Tuning an antibody against a bacterial cold-shock domain protein

The target is a bacterial cold-shock domain (CSD)-containing protein: MSDVKIDGTVKWFNPRKGYGFIATPDGRDIFVHYSSISGDGYKTLAEGDSVIFDIVEGDKGLRAENVIPKSASTTEEPVTEEQATEEVES

The starting antibody Fv, with its heavy chain (HC) and light chain (LC) each numbered sequentially: VH: QVQLQQSGAELMKPGASVKISCKATGYSIKYSLMEWVKQRPGHGLEWIGEIDPYDGDANYNEKFKGKATFTADTSSNTAYMQLSSLTSEDSAVYYCAREIATSRGSTFYWGQGTSVTVSS VL: DIKMTQSPSSMYASLGERVTITCKASQDIYKFLSWFQQKPGKSPKTLIYRTSNLEDGVPSRFSGSGSGQDYSLTISSLEYEDMGIYYCLQDHSVPLTFGSGTKLEIK

Computed backbone of the complex, before any changes:
């Protein structure tokens, strides 16, 4: 039980800034920075994503760490094919 | 209460440089991005770029690379923008704006503006 | 660069009238859109952020909506103090880009 993570839903995440907020079931809004997202490749989140994470007390208040998307976010594809689709977005 | 106090109006000659200050009170600038915006009559609002005062990292609108340079001094809680090689095209009102992150999204708090006039 | 097409460029409306101003982005901006009001000789003032969130101290007659590429600002019942120029801004992608503005006048 010492490794129980907190469930959350991404409220917003701005890829320009590399940060956003995660809502918890108990009504808290927790800051998340892209560097705290687990995994390889380009680290991002989208509004409505389900995640699990740890809450850590930082200098500026609570923040999320070890954020793991609960769904196909781990399907962040190998760079080559995803880069082709990214060219449309910019 | 958050306030952004910009330096006063500047009357400049072509080819000179000017440095506009944006002093923050009510928060520490190291925790928020600072945006810089240009407004000329007939041209609306134009984003010049932004600086992260924490580490000095900046994004410039390509149009303003080589024209604008951002700095920040967290000890005086002040952000700066320098405009170089002034021309009449640089005559405008310049704004700083703090981006404020909230759980509902980012909002913006604007300074009062600094008028720069470049004489012909 | 994301182009923001704002409409109309200017308009006249009567007191108490419903007013709608629109911005269309050239691509999805994922609701990262703000609305500002600027009165003559003043700096812009934030009205709405992230599409629909009302800034503190802004009257409830202002509202925002939209998603994807299409966004709007609505004033439910126009008052004299609402005269000014309105701008939208997308902050999803650099460079941040503004709409060209809407001048709102009372007839």

All structures and binding effects here are computed predictions that only experiments could confirm.

The first variant is HC Ser103Trp. This CDR-H3 serine rests against the target's Phe21 and Asp29, hydrogen-bonds to Asp29, and makes backbone hydrogen bonds with Lys11 and Trp12. The variant ranks lower than the starting antibody, which remains the parent sequence. No reliable binding pose emerges, perhaps because the bulky indole cannot fit where the serine sat.

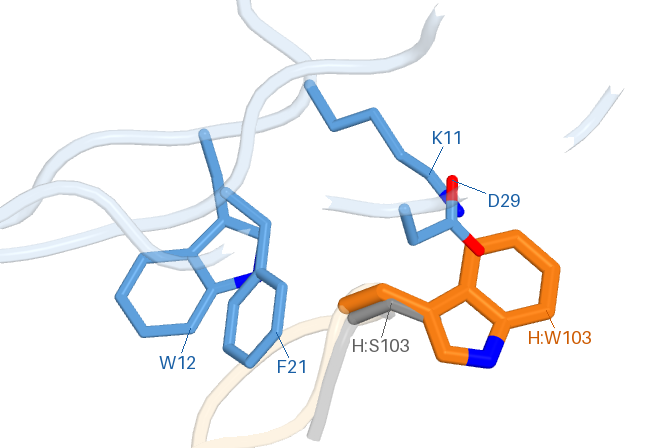
HC Ser103Trp laid onto the earlier pose, with the old side chain gray, the new one orange, and target Lys11, Trp12, Phe21 and Asp29 blue. The close-ups each come from a single predicted structure, whose polar contacts are dashed; the description keeps to bonds found in a majority of the models.

In the same loop, HC Ala101Glu replaces a methyl group that touches target Tyr19. It ranks higher and becomes the parent sequence. The glutamate still lies against Tyr19, now hydrogen-bonds to it, and forms a salt bridge with target Lys17. These gains seem to outweigh the loss of HC Glu99's packing against Lys17 and of HC Ser103's backbone bond to target Lys11.

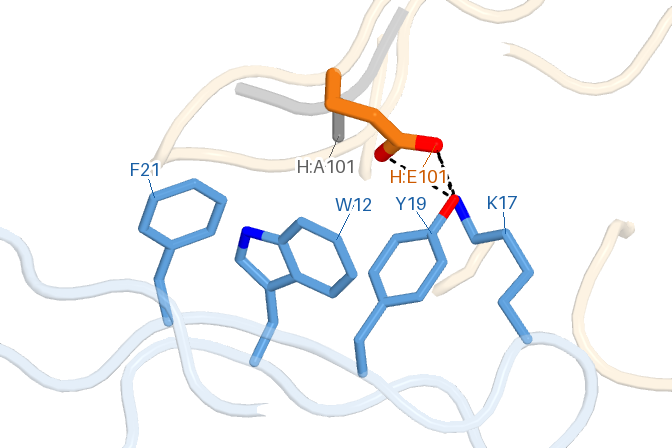
HC Ala101Glu with target Trp12, Lys17, Tyr19 and Phe21.

HC Pro53Ile changes a CDR-H2 proline that has no lasting contact with the target. The result ranks lower. Isoleucine makes no regular contact either, but the pose shifts and HC Glu101 loses its salt bridge to target Lys17. The rigid proline may support the interface indirectly by shaping its loop.

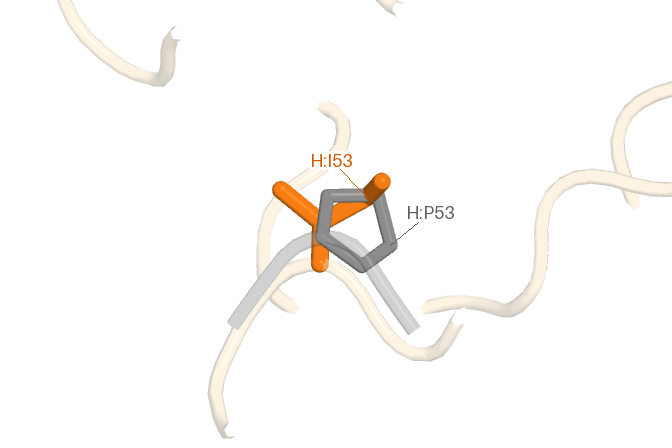
HC Pro53Ile, with no target residue near enough to draw.

HC Thr102Ile + LC Ser93Ala alters a CDR-H3 threonine that makes a backbone hydrogen bond with target Trp12, and a CDR-L3 serine with no consistent target partner. The pair ranks far lower, and the antibody cannot be placed on the target with confidence. Isoleucine might distort CDR-H3, but the effects of the two changes cannot be separated.

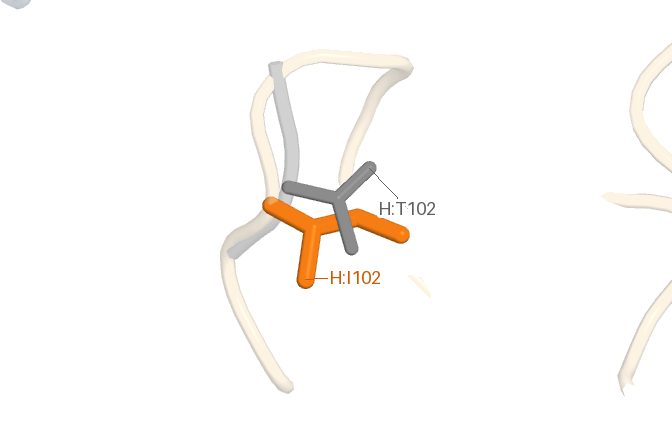
HC Thr102Ile, with no target residue within drawing range.

Next is HC Tyr31Met + LC His92Leu. The tyrosine, in CDR-H1, leans on target Lys60, and the histidine, in CDR-L3, on target Pro15. This variant ranks higher, so both changes join the parent sequence. Methionine finds no stable contact, while leucine stays against Pro15. A nonpolar side chain plausibly suits the proline ring, though neither change is tested alone.

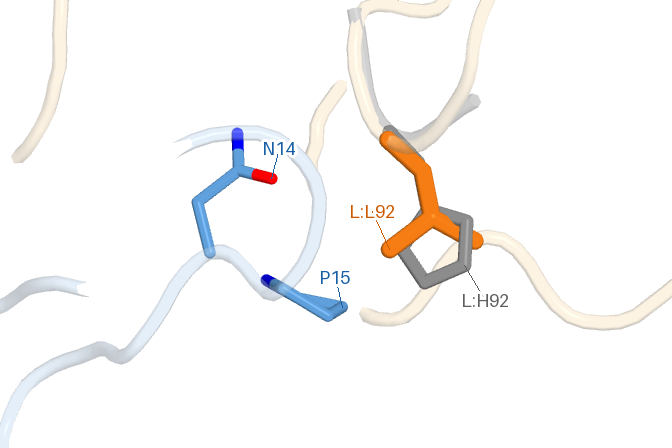
LC His92Leu beside target Asn14 and Pro15.

HC Ser106Leu removes a CDR-H3 serine that hydrogen-bonds to target Lys17. It ranks far lower. The leucine presses against target Trp12, Asn14 and Lys17, but the hydrogen bond is gone and the pose moves. The extra packing apparently cannot make up for putting a larger, oily group in a polar spot.

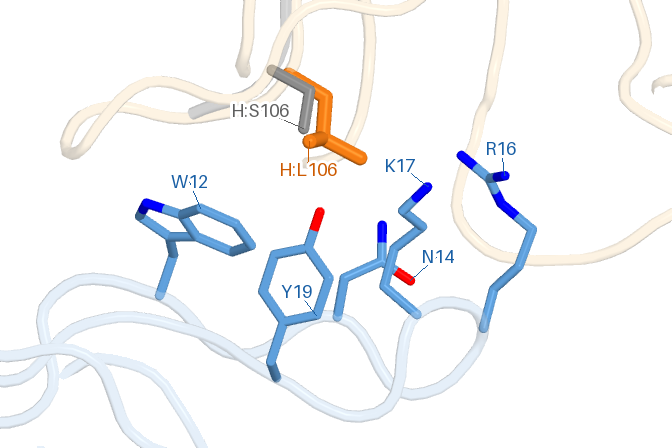
HC Ser106Leu among target Trp12, Asn14, Arg16, Lys17 and Tyr19.

In CDR-L2, LC Arg50Ser shortens an arginine that lies against target Trp12 and forms a salt bridge with Glu47. This one ranks lower. Serine keeps neither interaction, probably because it lacks both the reach and the positive charge.

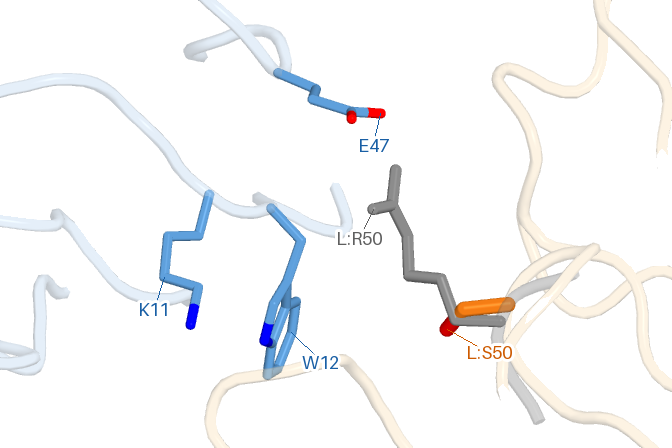
LC Arg50Ser with target Lys11, Trp12 and Glu47.

HC Arg104Ser makes the same swap in CDR-H3, where the arginine only grazes target Lys11 and Trp12. It ranks about level with the parent sequence, which is kept. Serine brushes the same residues, and HC Met31 picks up a contact with target Lys60. Unlike LC Arg50, this arginine seems to contribute little.

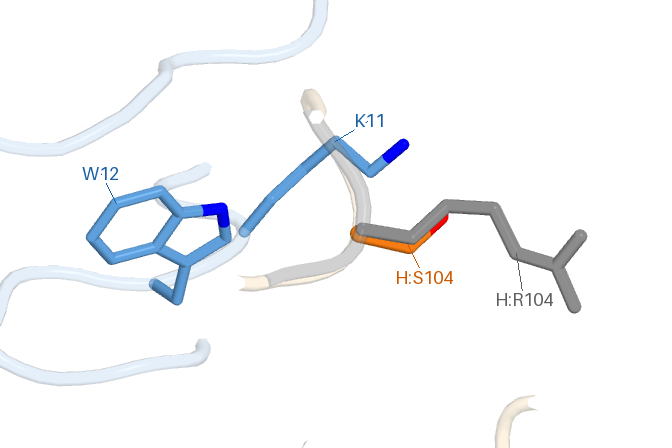
HC Arg104Ser near target Lys11 and Trp12.

LC Lys31Glu reverses the charge of a CDR-L1 lysine that forms a salt bridge with target Glu47. The variant ranks lower. Two negative side chains now sit close together, and their repulsion likely outweighs the contact HC Met31 gains with target Lys60.

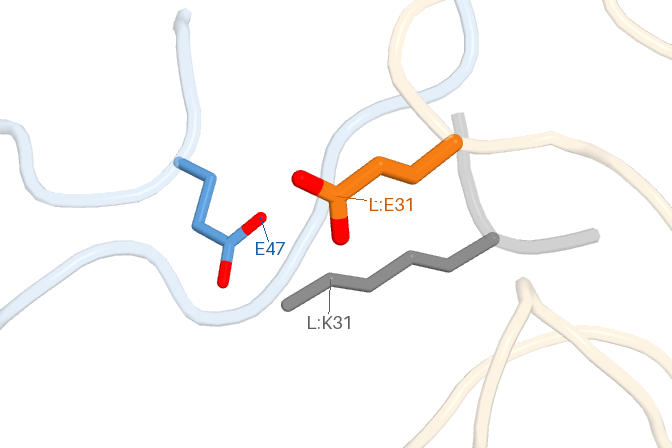
LC Lys31Glu and target Glu47.

HC Glu50Met + HC Ser103Phe changes two loops. The CDR-H2 glutamate forms a salt bridge with target Arg16. The serine, in the current parent sequence, has hydrogen bonds with target Lys11, Trp12 and Asp29 and nestles against Phe21 and Asp29. Together the changes rank far lower, leaving no trustworthy pose. A lost charge pair, crowding at HC position 103, or both could be responsible.

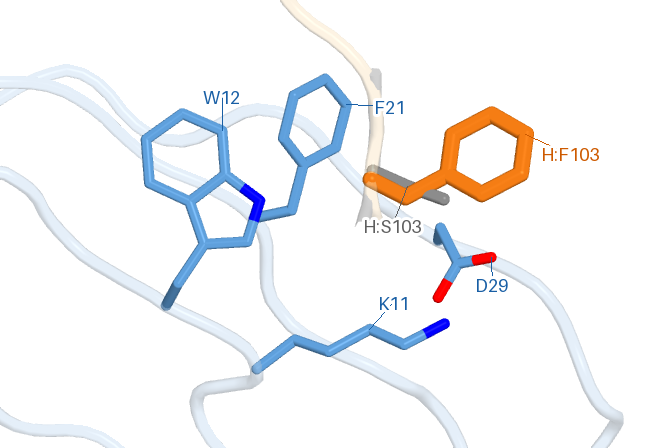
HC Ser103Phe with target Lys11, Trp12, Phe21 and Asp29.

HC Ile29Ser replaces a CDR-H1 isoleucine that has no persistent hold on the target. It ranks higher and is carried into the parent sequence. The serine has no such hold either, so the contacts do not explain the gain.

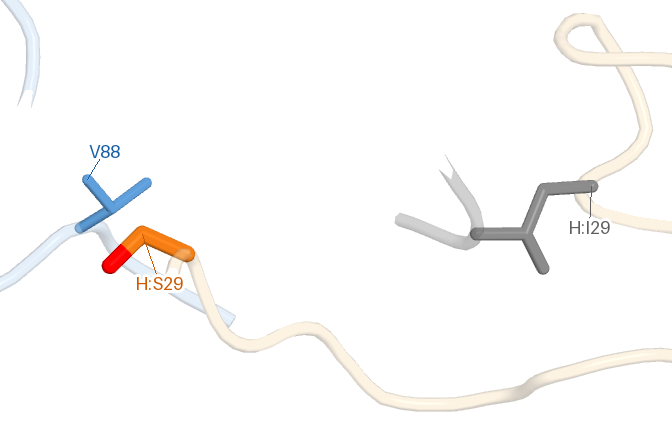
HC Ile29Ser, with the old binder laid onto the new pose and target Val88 drawn.

HC Ser103Gln returns to the serine that touches target Phe21, hydrogen-bonds to Asp29 and makes a backbone bond with Trp12. The change ranks far lower. Glutamine preserves the packing and the backbone bond but loses the hydrogen bond to Asp29, and neighboring HC Thr102 loses its backbone bond to Trp12. Polarity alone seems insufficient when the side chain is longer.

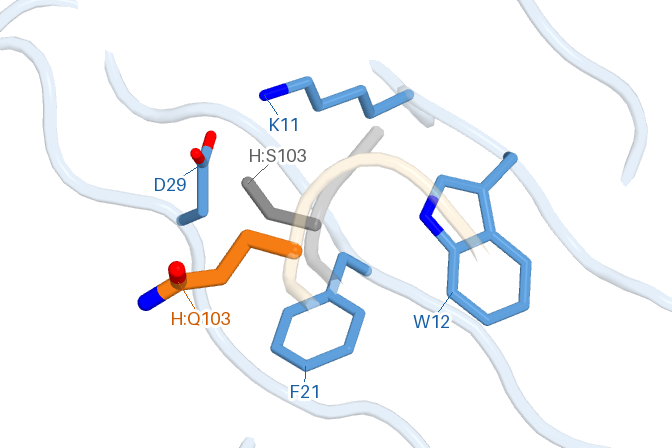
HC Ser103Gln with target Lys11, Trp12, Phe21 and Asp29.

HC Arg104Ser comes up again, now alongside HC Ser29, with the arginine still just skimming target Lys11 and Trp12. The ranking is essentially unchanged, and the arginine stays. Serine makes the same faint contacts, again suggesting a tolerant position.

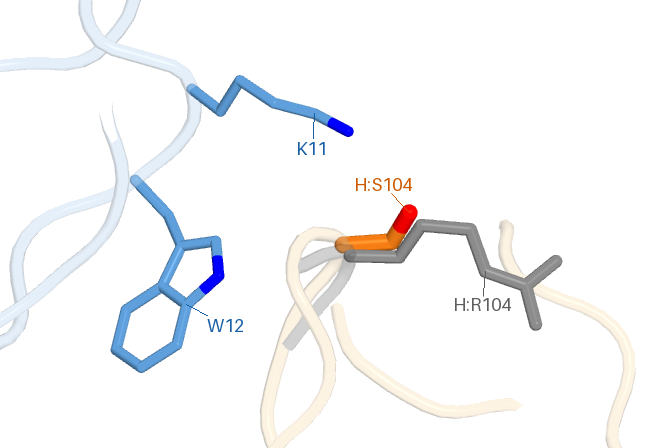
HC Arg104Ser beside target Lys11 and Trp12.

HC Ser103Arg puts a long, positive side chain in place of the serine that meets target Trp12, Phe21 and Asp29. It ranks far lower. Arginine keeps the backbone bond with Trp12 but loses the packing, and it bonds to Asp29's backbone without forming a salt bridge. In the shifted pose, HC Met31 reaches target Tyr19 and HC Glu99 settles against target Lys17, while HC Thr102 loses its bond to Trp12. An opposite charge nearby is probably little use if the side chain does not fit.

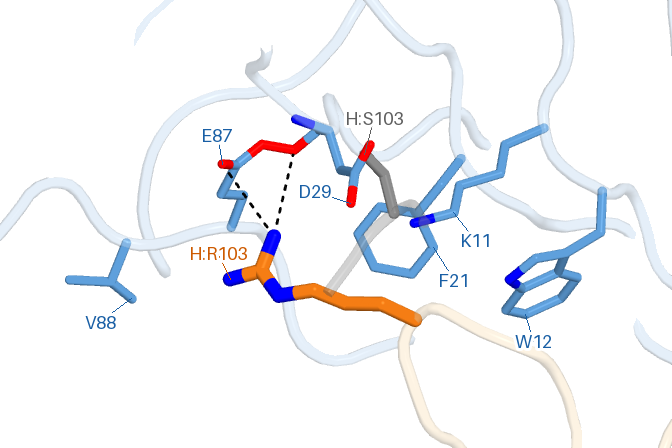
HC Ser103Arg with target Lys11, Trp12, Phe21, Asp29, Glu87 and Val88.

HC Gly26Lys + HC Ser103Asn changes a CDR-H1 glycine with no regular target contact, along with the same serine beside target Trp12, Phe21 and Asp29. The combination ranks far lower. Lysine finds no lasting partner, asparagine reproduces the serine's contacts, and HC Leu33 comes away from target Lys17. The contacts hardly account for so large a drop, which could reflect asparagine's extra bulk or the loss of a flexible glycine.

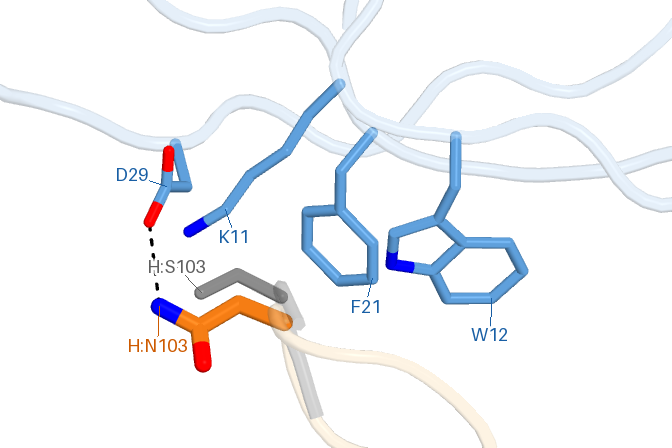
HC Ser103Asn with target Lys11, Trp12, Phe21 and Asp29.

The best design overall carries HC Ile29Ser + HC Tyr31Met + HC Ala101Glu + LC His92Leu. It ranks far higher than the starting antibody, and its interface is predicted with confidence.

Its sequence: VH: QVQLQQSGAELMKPGASVKISCKATGYSSKMSLMEWVKQRPGHGLEWIGEIDPYDGDANYNEKFKGKATFTADTSSNTAYMQLSSLTSEDSAVYYCAREIETSRGSTFYWGQGTSVTVSS VL: DIKMTQSPSSMYASLGERVTITCKASQDIYKFLSWFQQKPGKSPKTLIYRTSNLEDGVPSRFSGSGSGQDYSLTISSLEYEDMGIYYCLQDLSVPLTFGSGTKLEIK

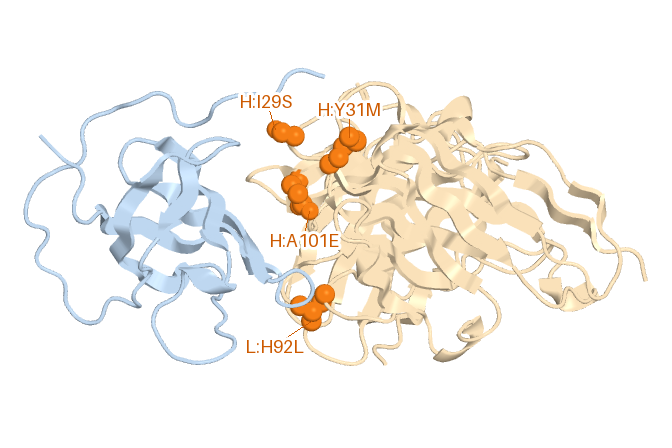
The final complex, with the target pale blue, the antibody pale orange, and side chains that differ from the start as orange spheres.

Against this target, the predictions favor matched charges. Acidic HC Glu35, HC Glu50, HC Glu99 and LC Asp91 pair with target Arg16. HC Glu99 and HC Glu101 pair with target Lys17, and Glu101 also hydrogen-bonds to target Tyr19. Target Glu47 calls for positive partners at LC positions 31 and 50, where the long Arg50 also reaches target Trp12.

Nonpolar side chains supply much of the modelled packing: LC Phe32 against target Trp12, Phe13 and Asn14, LC Leu92 against Pro15, LC Val94 and LC Leu96 against Arg16, and HC Leu33 against Lys17. In CDR-H3, the predictions favor small polar residues, with serine at HC 103 facing target Phe21 and Asp29, serine at HC 106 facing target Lys17, and probably threonine at HC 102.

They argue against enlarging either serine, removing or reversing the charges near target Glu47, and swapping HC Pro53 for isoleucine. HC 104 accepts arginine or serine, and HC 29 favors serine over isoleucine for reasons the contacts do not reveal.